The starting design was a 68-residue, three-helix minibinder that lay with its second helix against a helix-turn-helix transcriptional regulator from Arthrobacter. The structures and the direction of every binding change came from computation, and none was confirmed by experiment.

Target: MASLRRGAITPKTNIKTPTDIGAIIRARRQDRALSQQALADRAGVSRKFLIDLEAGHERAELGKTLAILAALGLSLEATDPIPRGRDYDPARRDYAQTFTELLANRDFEFAIKMLADYATASLKAGKPLLQRSPRLKDPHWSAALAGITNYTAHRLGQPAPSWTRRIKPLDTAWMPSPTGTSENP

Starting binder: MSEEERYEKYLKKESKKVEKRAKKLIKELGIDPKSFEAQSVMMFYYVYYMYFKYTFEEVEEILKEEFQ

Backbone model:
Amino acid sequence: MASLRRGAITPKTNIKTPTDIGAIIRARRQDRALSQQALADRAGVSRKFLIDLEAGHERAELGKTLAILAALGLSLEATDPIPRGRDYDPARRDYAQTFTELLANRDFEFAIKMLADYATASLKAGKPLLQRSPRLKDPHWSAALAGITNYTAHRLGQPAPSWTRRIKPLDTAWMPSPTGTSENP
Amino acid sequence: MSEEERYEKYLKKESKKVEKRAKKLIKELGIDPKSFEAQSVMMFYYVYYMYFKYTFEEVEEILKEEFQ
């Protein structure tokens, strides 16, 4: 899964000040050969906002700052100095429960991110972390998760978990809606 | 139009672009559109473009290397 490794979240620096964030943004932008205008356009912010942010101005708007980081393929990670429970460890996360709750809450944007997290954690662990059926009700999400699980197993040189063979492939490739559940009568 | 409604409209518009490009890529790669492999291309295209903000060109380069 070389594509997932390129897209993995990689926290790089302990960030304490606006100057820290500004310097990281400038360095990554320059590494990608992007002008300030091009990055601002990708992030949906003004060029002036980006200039001020790269300069370390203290009152940068958080939502726009996160949009810039996302446009650079960067993320912020808040660390718990006393991490506990399986939800803080991607290898121990209960993915079946996590997907069930995300879909029940119609949090499709995060459910899509969680697919990438699941695949990444499975590759790092050396096995698909869903060894049992997640028992999702939505046939599209069931097929998507089975497909990622099969592909992960294939990349690792392993047979796919048996539950994936009980999931019917879709009649055509499906793209989830980040704002709604795909309903199939 | 509320800010939430504008964001949802943006997501729907961008998602449709991704779907169209991903289906074209599946066809170009000779992948059976009814396969789990095709579904994986759809999901990874979406994640790389919509979440990680790669350009269409970057996503397609990555996926072509992965799913040849």
């Amino acid at each position: 899964m070389a594509s997932l490794r390129r897209g993995a979240i990689t926290p790089k620096t302990n960030i304490k000040t606006p100057t820290d964030i500004g310097a990281i943004i400038r360095a990554r932008r320059q590494d990608r050969a992007l002008s300030q205008q091009a990055l601002a356009d990708r992030a949906g912010v003004s060029r002036k906002f980006l200039i001020d942010l790269e300069a370390g101005h203290e009152r940068a708007e958080l939502g726009k700052t996160l949009a810039i980081l996302a446009a650079l393929g960067l993320s912020l990670e808040a660390t718990d100095p006393i991490p506990r429970g399986r939800d803080y460890d991607p290898a121990r996360r209960d993915y079946a429960q996590t997907f069930t709750e995300l879909l029940a809450n119609r949090d499709f944007e995060f459910a899509i991110k969680m697919l990438a997290d699941y695949a990444t954690a499975s590759l790092k662990a050396g096995k698909p972390l869903l060894q049992r059926s997640p028992r999702l009700k939505d046939p599209h999400w069931s097929a998507a998760l089975a497909g990622i699980t099969n592909y992960t197993a294939h990349r690792l040189g392993q047979p796919a978990p048996s539950w994936t063979r009980r999931i019917k492939p879709l009649d055509t490739a499906w793209m989830p809606s980040p704002t709604g559940t795909s309903e199939n009568p | 139009m509320s800010e939430e409604e504008r964001y949802e409209k943006y997501l729907k518009k961008e998602s449709k672009k991704v779907e169209k490009r991903a289906k074209k890529l599946i066809k170009e790669l000779g992948i059976d559109p009814k396969s789990f492999e095709a579904q994986s291309v759809m999901m990874f295209y979406y994640v790389y473009y919509m979440y990680f903000k790669y350009t269409f060109e970057e996503v397609e380069e990555i996926l072509k290397e992965e799913f040849q």

On the binder's helix 2, F36, M43, F44 and V47 covered a largely nonpolar target surface that included I112, L115, G147, I148 and Y151. Helix 1 followed the target's M175–T179 loop, and E66 on helix 3 formed a salt bridge with target R155. Each round altered the binder and compared it with the incumbent, the best design up to then.

Round 1 tried R6→Y in helix 1, where the arginine had no lasting target contact. It was predicted to be tolerated, and the incumbent stayed. The pose shifted, but the tyrosine found no steady partner either.

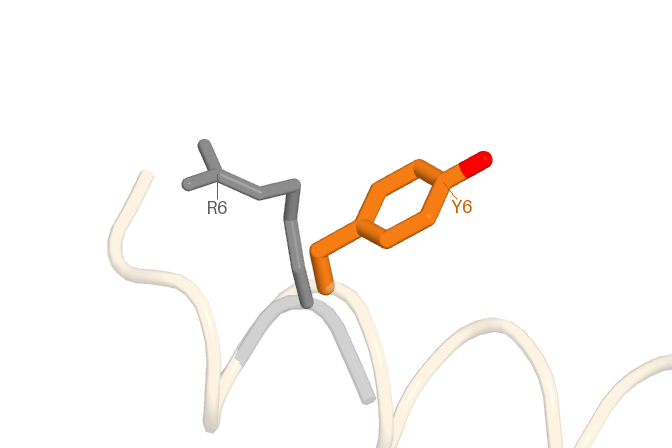
R6→Y, with no target residue near enough to draw; close-ups show old side chains in gray, new ones in orange and target residues in blue. Each close-up shows one of several predicted models, with close polar atoms joined by dashes; some don't hold up in repeat predictions, and the text doesn't count them.

Round 2 combined Y7→N/E19→Q/Y54→W. In helix 1, Y7 had hydrogen-bonded to target E109 and E19 had rested on target M175, while loop residue Y54 grazed target G7 and R32. The set was predicted to be damaging and was dropped. The variant could not be placed reliably on the target, so the cause remained unclear.

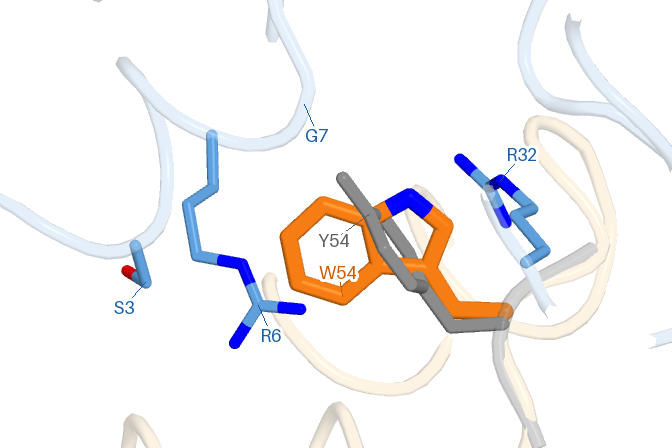
Y54→W near target S3, R6, G7 and R32.

Round 3 made R6→Y/V18→A/Y48→L. R6 was unengaged, V18 in helix 1 touched target M175, and Y48 in helix 2 lay against target G7. This combination was predicted to be advantageous and became the incumbent. A18 kept the M175 contact, L48 met target L4, and binder S15 picked up target P178, while Y6 stayed free. Smaller nonpolar side chains may have fitted better, though neither A18 nor L48 was tested alone.

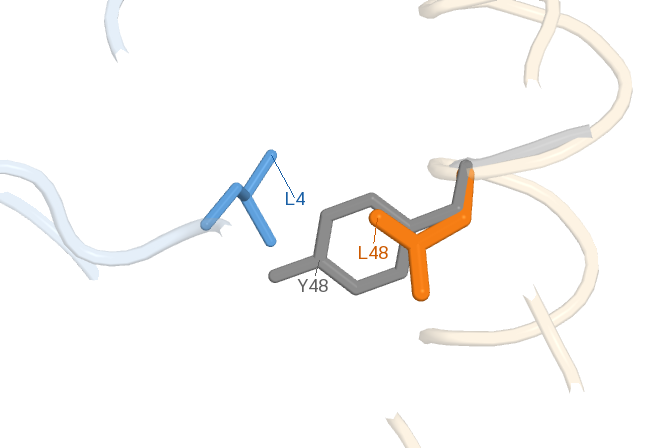
Y48→L beside target L4.

In round 4, Y51→W replaced a helix 2 tyrosine that leaned on target K113. The prediction was that this would be damaging, and it was discarded. The tryptophan reached target L115, A116 and I148, but the pose shifted and, amid other rearrangements, binder E8 and S15 lost target T179 and P178. The larger ring probably gained its nonpolar contacts at the expense of the overall fit.

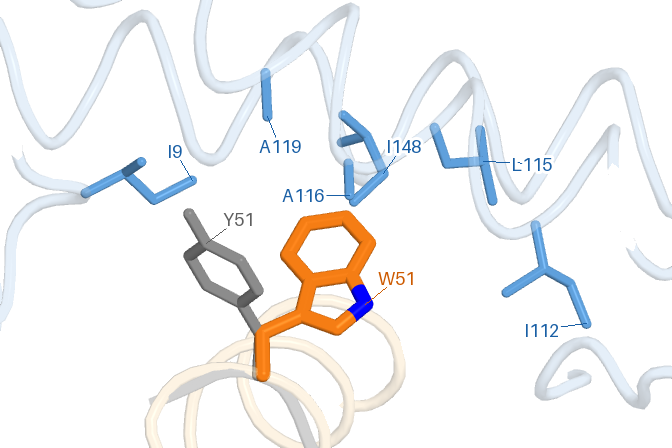
Y51→W among target I112, L115, A116 and I148.

Round 5 paired F52→R/E58→M. F52 in helix 2 had brushed target L4, and E58 in helix 3 had a salt bridge with target R6. Predicted to be severely damaging, the pair was rejected. No dependable pose emerged. Adding a positive charge while removing a negative one might have suited this arginine-bearing region poorly, but that was only a guess.

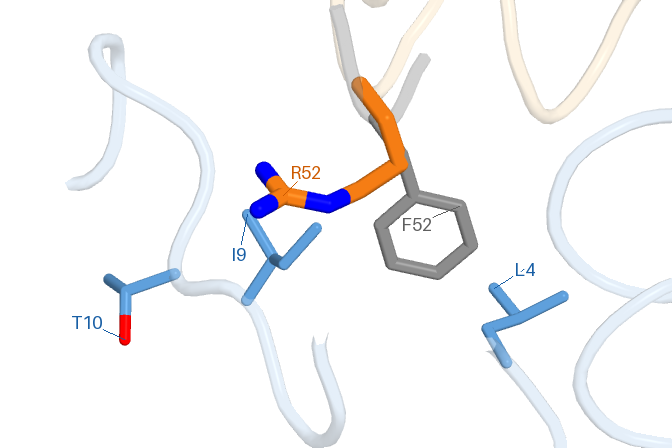
F52→R near target L4, I9 and T10.

Round 6 tested M43→V in the middle of helix 2, where methionine touched target L115, W141, A144 and P176. The substitution was predicted to be advantageous and was kept. In a shifted pose, valine sat against target L115 and I148, although binder E8 lost target T179. A compact side chain plausibly let the helix settle better into this hydrophobic patch.

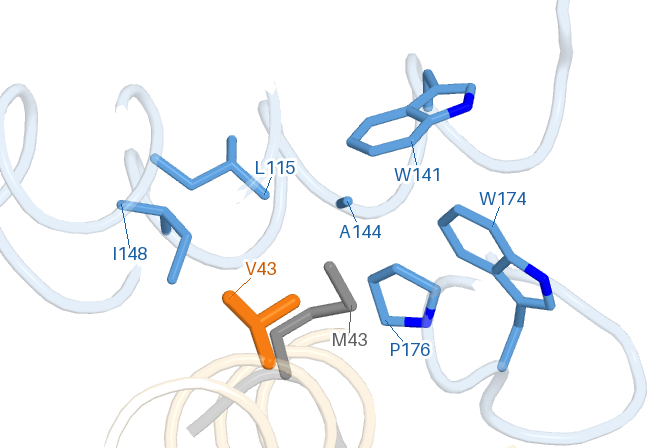
M43→V with target L115, W141, A144, I148 and P176.

Round 7 turned to Y54→L, at a loop position that by then had no steady target contact. This was predicted to be advantageous, giving a new incumbent. The pose moved again, leucine met target I21, and binder E8 regained target T179. Pairing two aliphatic side chains may have helped, as may the repositioning.

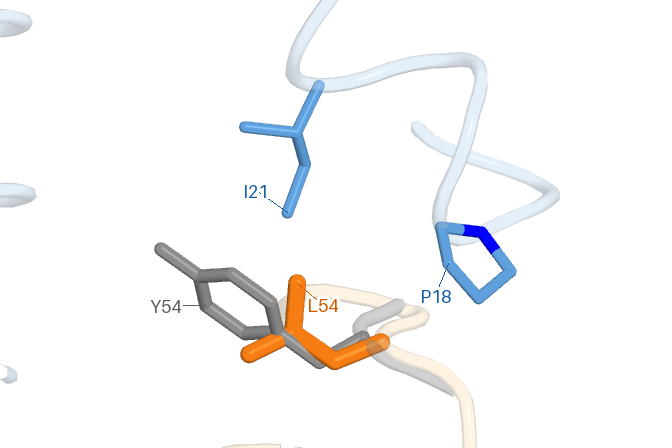
Y54→L beside target P18 and I21.

Round 8 introduced E19→S/S40→A. E19 lay on target M175, and S40 in helix 2 hydrogen-bonded to the backbone of target G147. Together they were predicted to be advantageous, and both were carried forward. S19 kept M175, whereas A40 only skimmed target G147, I148 and Y151. Elsewhere, the backbone of binder F52 gained a hydrogen bond to target R28, and binder E58 and I62 reached target I24 and I21. The serine's hydrogen bond appeared dispensable, but the gain could not be assigned to either substitution.

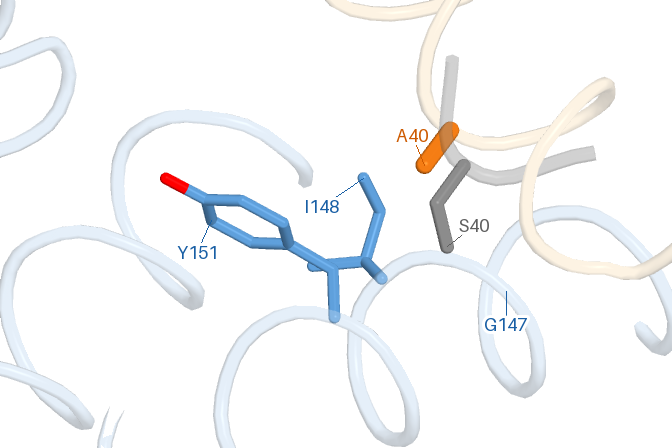
S40→A facing target G147, I148 and Y151.

Round 9 was K23→H, at a helix 1 lysine in faint contact with target T172 and A173. The change was predicted to be tolerated and was not adopted. Histidine hydrogen-bonded to the A173 backbone, perhaps to little effect because water competes for such bonds at an interface's rim.

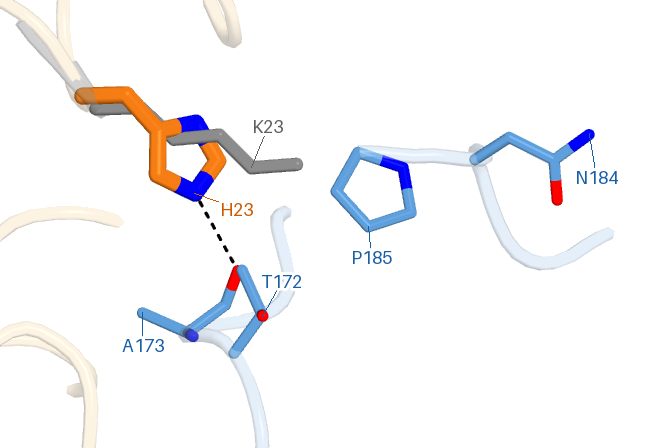
K23→H near target T172 and A173.

In round 10, Y7→E removed the tyrosine that touched target L4 and hydrogen-bonded to target E109. It was predicted to be tolerated, leaving the incumbent in place. The glutamate held no steady contact, suggesting that the tyrosine's interactions contributed little.

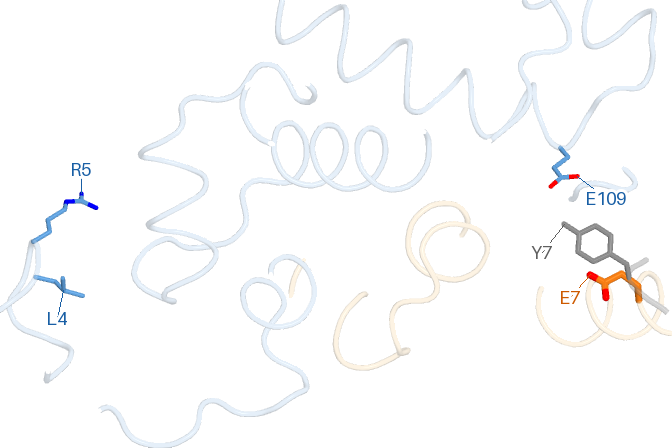
Y7→E with target L4, R5 and E109.

Round 11 tried E66→L. This helix 3 glutamate lay against target L62, Y151 and R155, with a hydrogen bond to Y151 and a salt bridge to R155. The substitution was predicted to be highly damaging and was abandoned. Leucine scarcely reached Y151 or R155, the pose shifted, and binder F44 lost target L62 and L66 while binder L48 lost target L66. The carboxylate had probably anchored helix 3 through polar bonds that leucine cannot make.

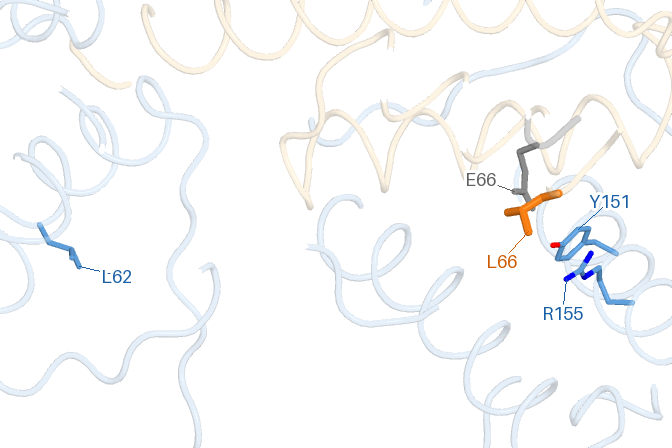
E66→L beside target L62, Y151 and R155.

Round 12 joined K13→R/Y51→M. K13 in helix 1 had no regular partner, while Y51 touched target E109 and K113 and hydrogen-bonded to the E109 backbone. The pair was predicted to be tolerated, so the incumbent stood. R13 stayed free, and methionine lost the hydrogen bond but lay along target E109, I112 and K113. Unlike tryptophan, a flexible chain could apparently fill this site without moving the binder.

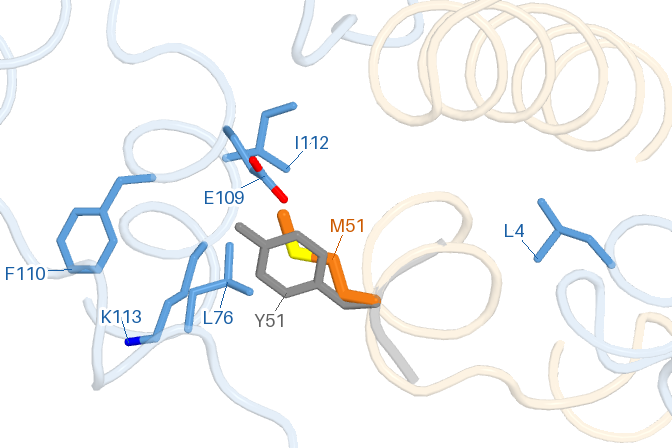
Y51→M among target E109, I112 and K113.

Round 13 made S15→E/F52→D. S15 in helix 1 grazed target M175, P178 and E183. F52 now covered target L66, L69 and A70, besides its backbone bond to target R28. These substitutions were predicted to be tolerated but were not retained. E15 hydrogen-bonded to target S177 and binder I62 found target L4, while D52 kept only glancing contacts in a shifted pose. Gains may have offset losses, though the contacts did not clearly explain the result. Binder F44 and L48 lost the same partners as in round 11, which pointed to E66's own bonds as the costlier loss there.

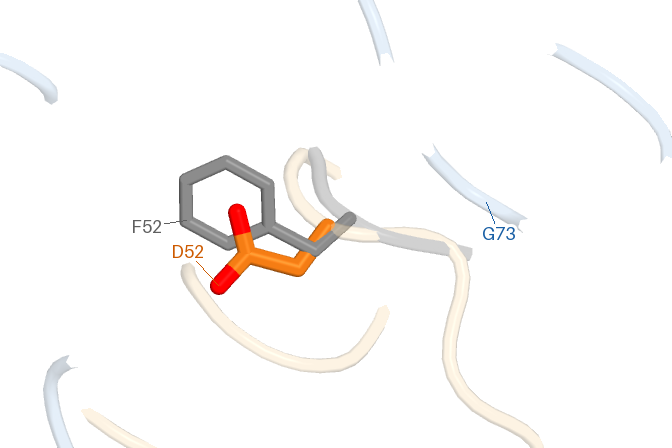
F52→D near target G73.

Round 14 tested T55→Q/E57→Y. Loop residue T55 touched target K12, and E57 in helix 3 was unengaged. The prediction was again that the pair would be tolerated, and the incumbent remained. Q55 let go of K12 while Y57 reached target T19, seemingly an even trade at the periphery.

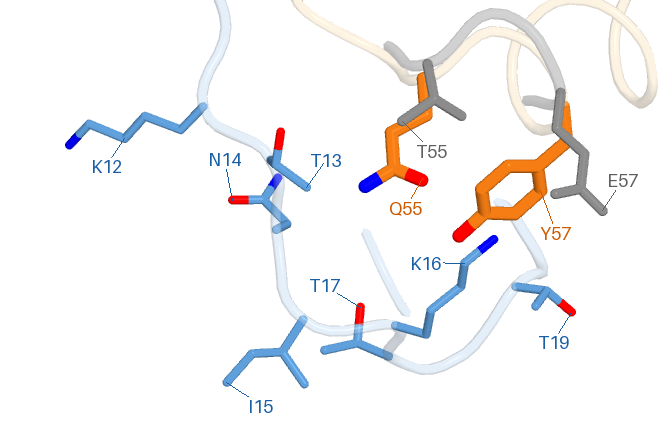
T55→Q/E57→Y along target K12 to T19.

Round 15 was E58→F, where the glutamate rested on target I24. Predicted to be tolerated, it did not displace the incumbent. The ring spread over target P18, T19, D20 and I24, and binder E65 met target R59. Why the broader contact brought no benefit was unclear.

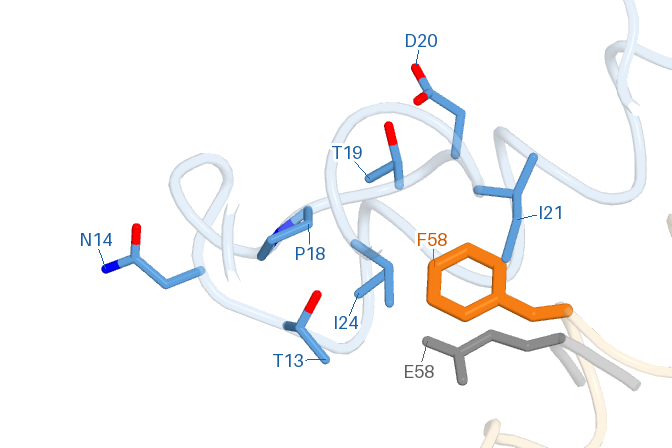
F58, replacing E58, against target P18, T19, D20 and I24.

Round 16 altered neighbors in helix 2 with V43→I/F44→V. V43 touched target L115, I148 and P176, while F44 spanned target L62, L66, A119, I148 and Y151. The combination was predicted to be strongly damaging and was set aside. I43 added target A144, but V44 retained only Y151. The pose shifted, and binder Q39, L48 and F52 lost contacts with target W174, L66 and R28, respectively. A cavity left by the missing ring seemed the likeliest cause, although crowding by isoleucine could not be excluded.

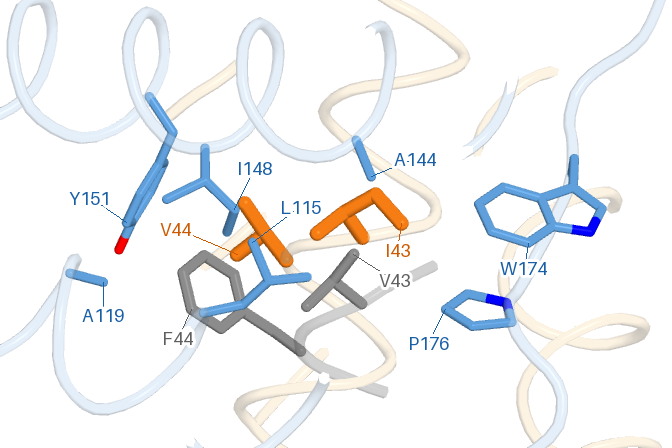
V43→I/F44→V among target L115, A119, A144, I148 and Y151.

Round 17 brought together K13→R/F36→H/Y51→M. K13 was free, Y51 bonded to target E109 and touched K113, and F36 at the start of helix 2 lay among target A143, A146, G147, N150, I167 and P169. All three together were predicted to be tolerated, and the incumbent held. R13 and M51 behaved as in round 12. Histidine kept most of the ring's contacts and hydrogen-bonded to the backbones of target T164 and I167, while binder P33 lost its backbone bond to target A173. The site apparently accepted a more polar flat ring.

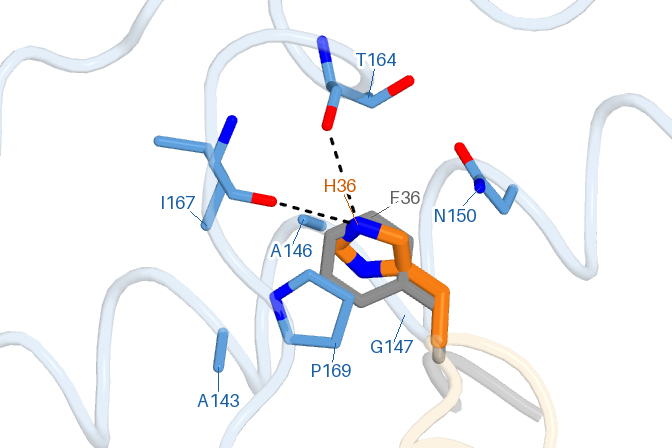
F36→H with target A146, G147, T164, I167 and P169.

The best design overall came from round 8 and carried R6→Y/V18→A/E19→S/S40→A/M43→V/Y48→L/Y54→L. It was predicted to bind far better than the start, with a confidently modelled interface.

Final binder: MSEEEYYEKYLKKESKKASKRAKKLIKELGIDPKSFEAQAVMVFYYVLYMYFKLTFEEVEEILKEEFQ

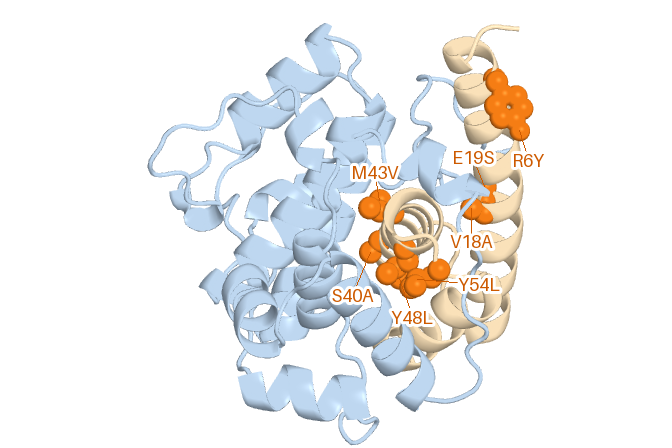
The final complex, with the target pale blue, the binder pale orange and side chains differing from the start as orange spheres.

For this target, the predictions favored a well-fitted hydrophobic helix 2 backed by a polar anchor. That meant compact valine at binder position 43 against target L115 and I148, probably a large aromatic at 44 reaching target L62, L66 and Y151, and glutamate at 66 for target Y151 and R155. Position 36 accepted phenylalanine or histidine, position 51 accepted tyrosine or methionine, and leucine was preferred to tyrosine at 54. Smaller residues at 18, 19, 40 and 48 were favored, though only in combinations. The substitutions to avoid were Y51→W, E66→L and the sets V43→I/F44→V, F52→R/E58→M and Y7→N/E19→Q/Y54→W. Extra contacts around the rim, at 23, 57 or 58, offered little predicted gain.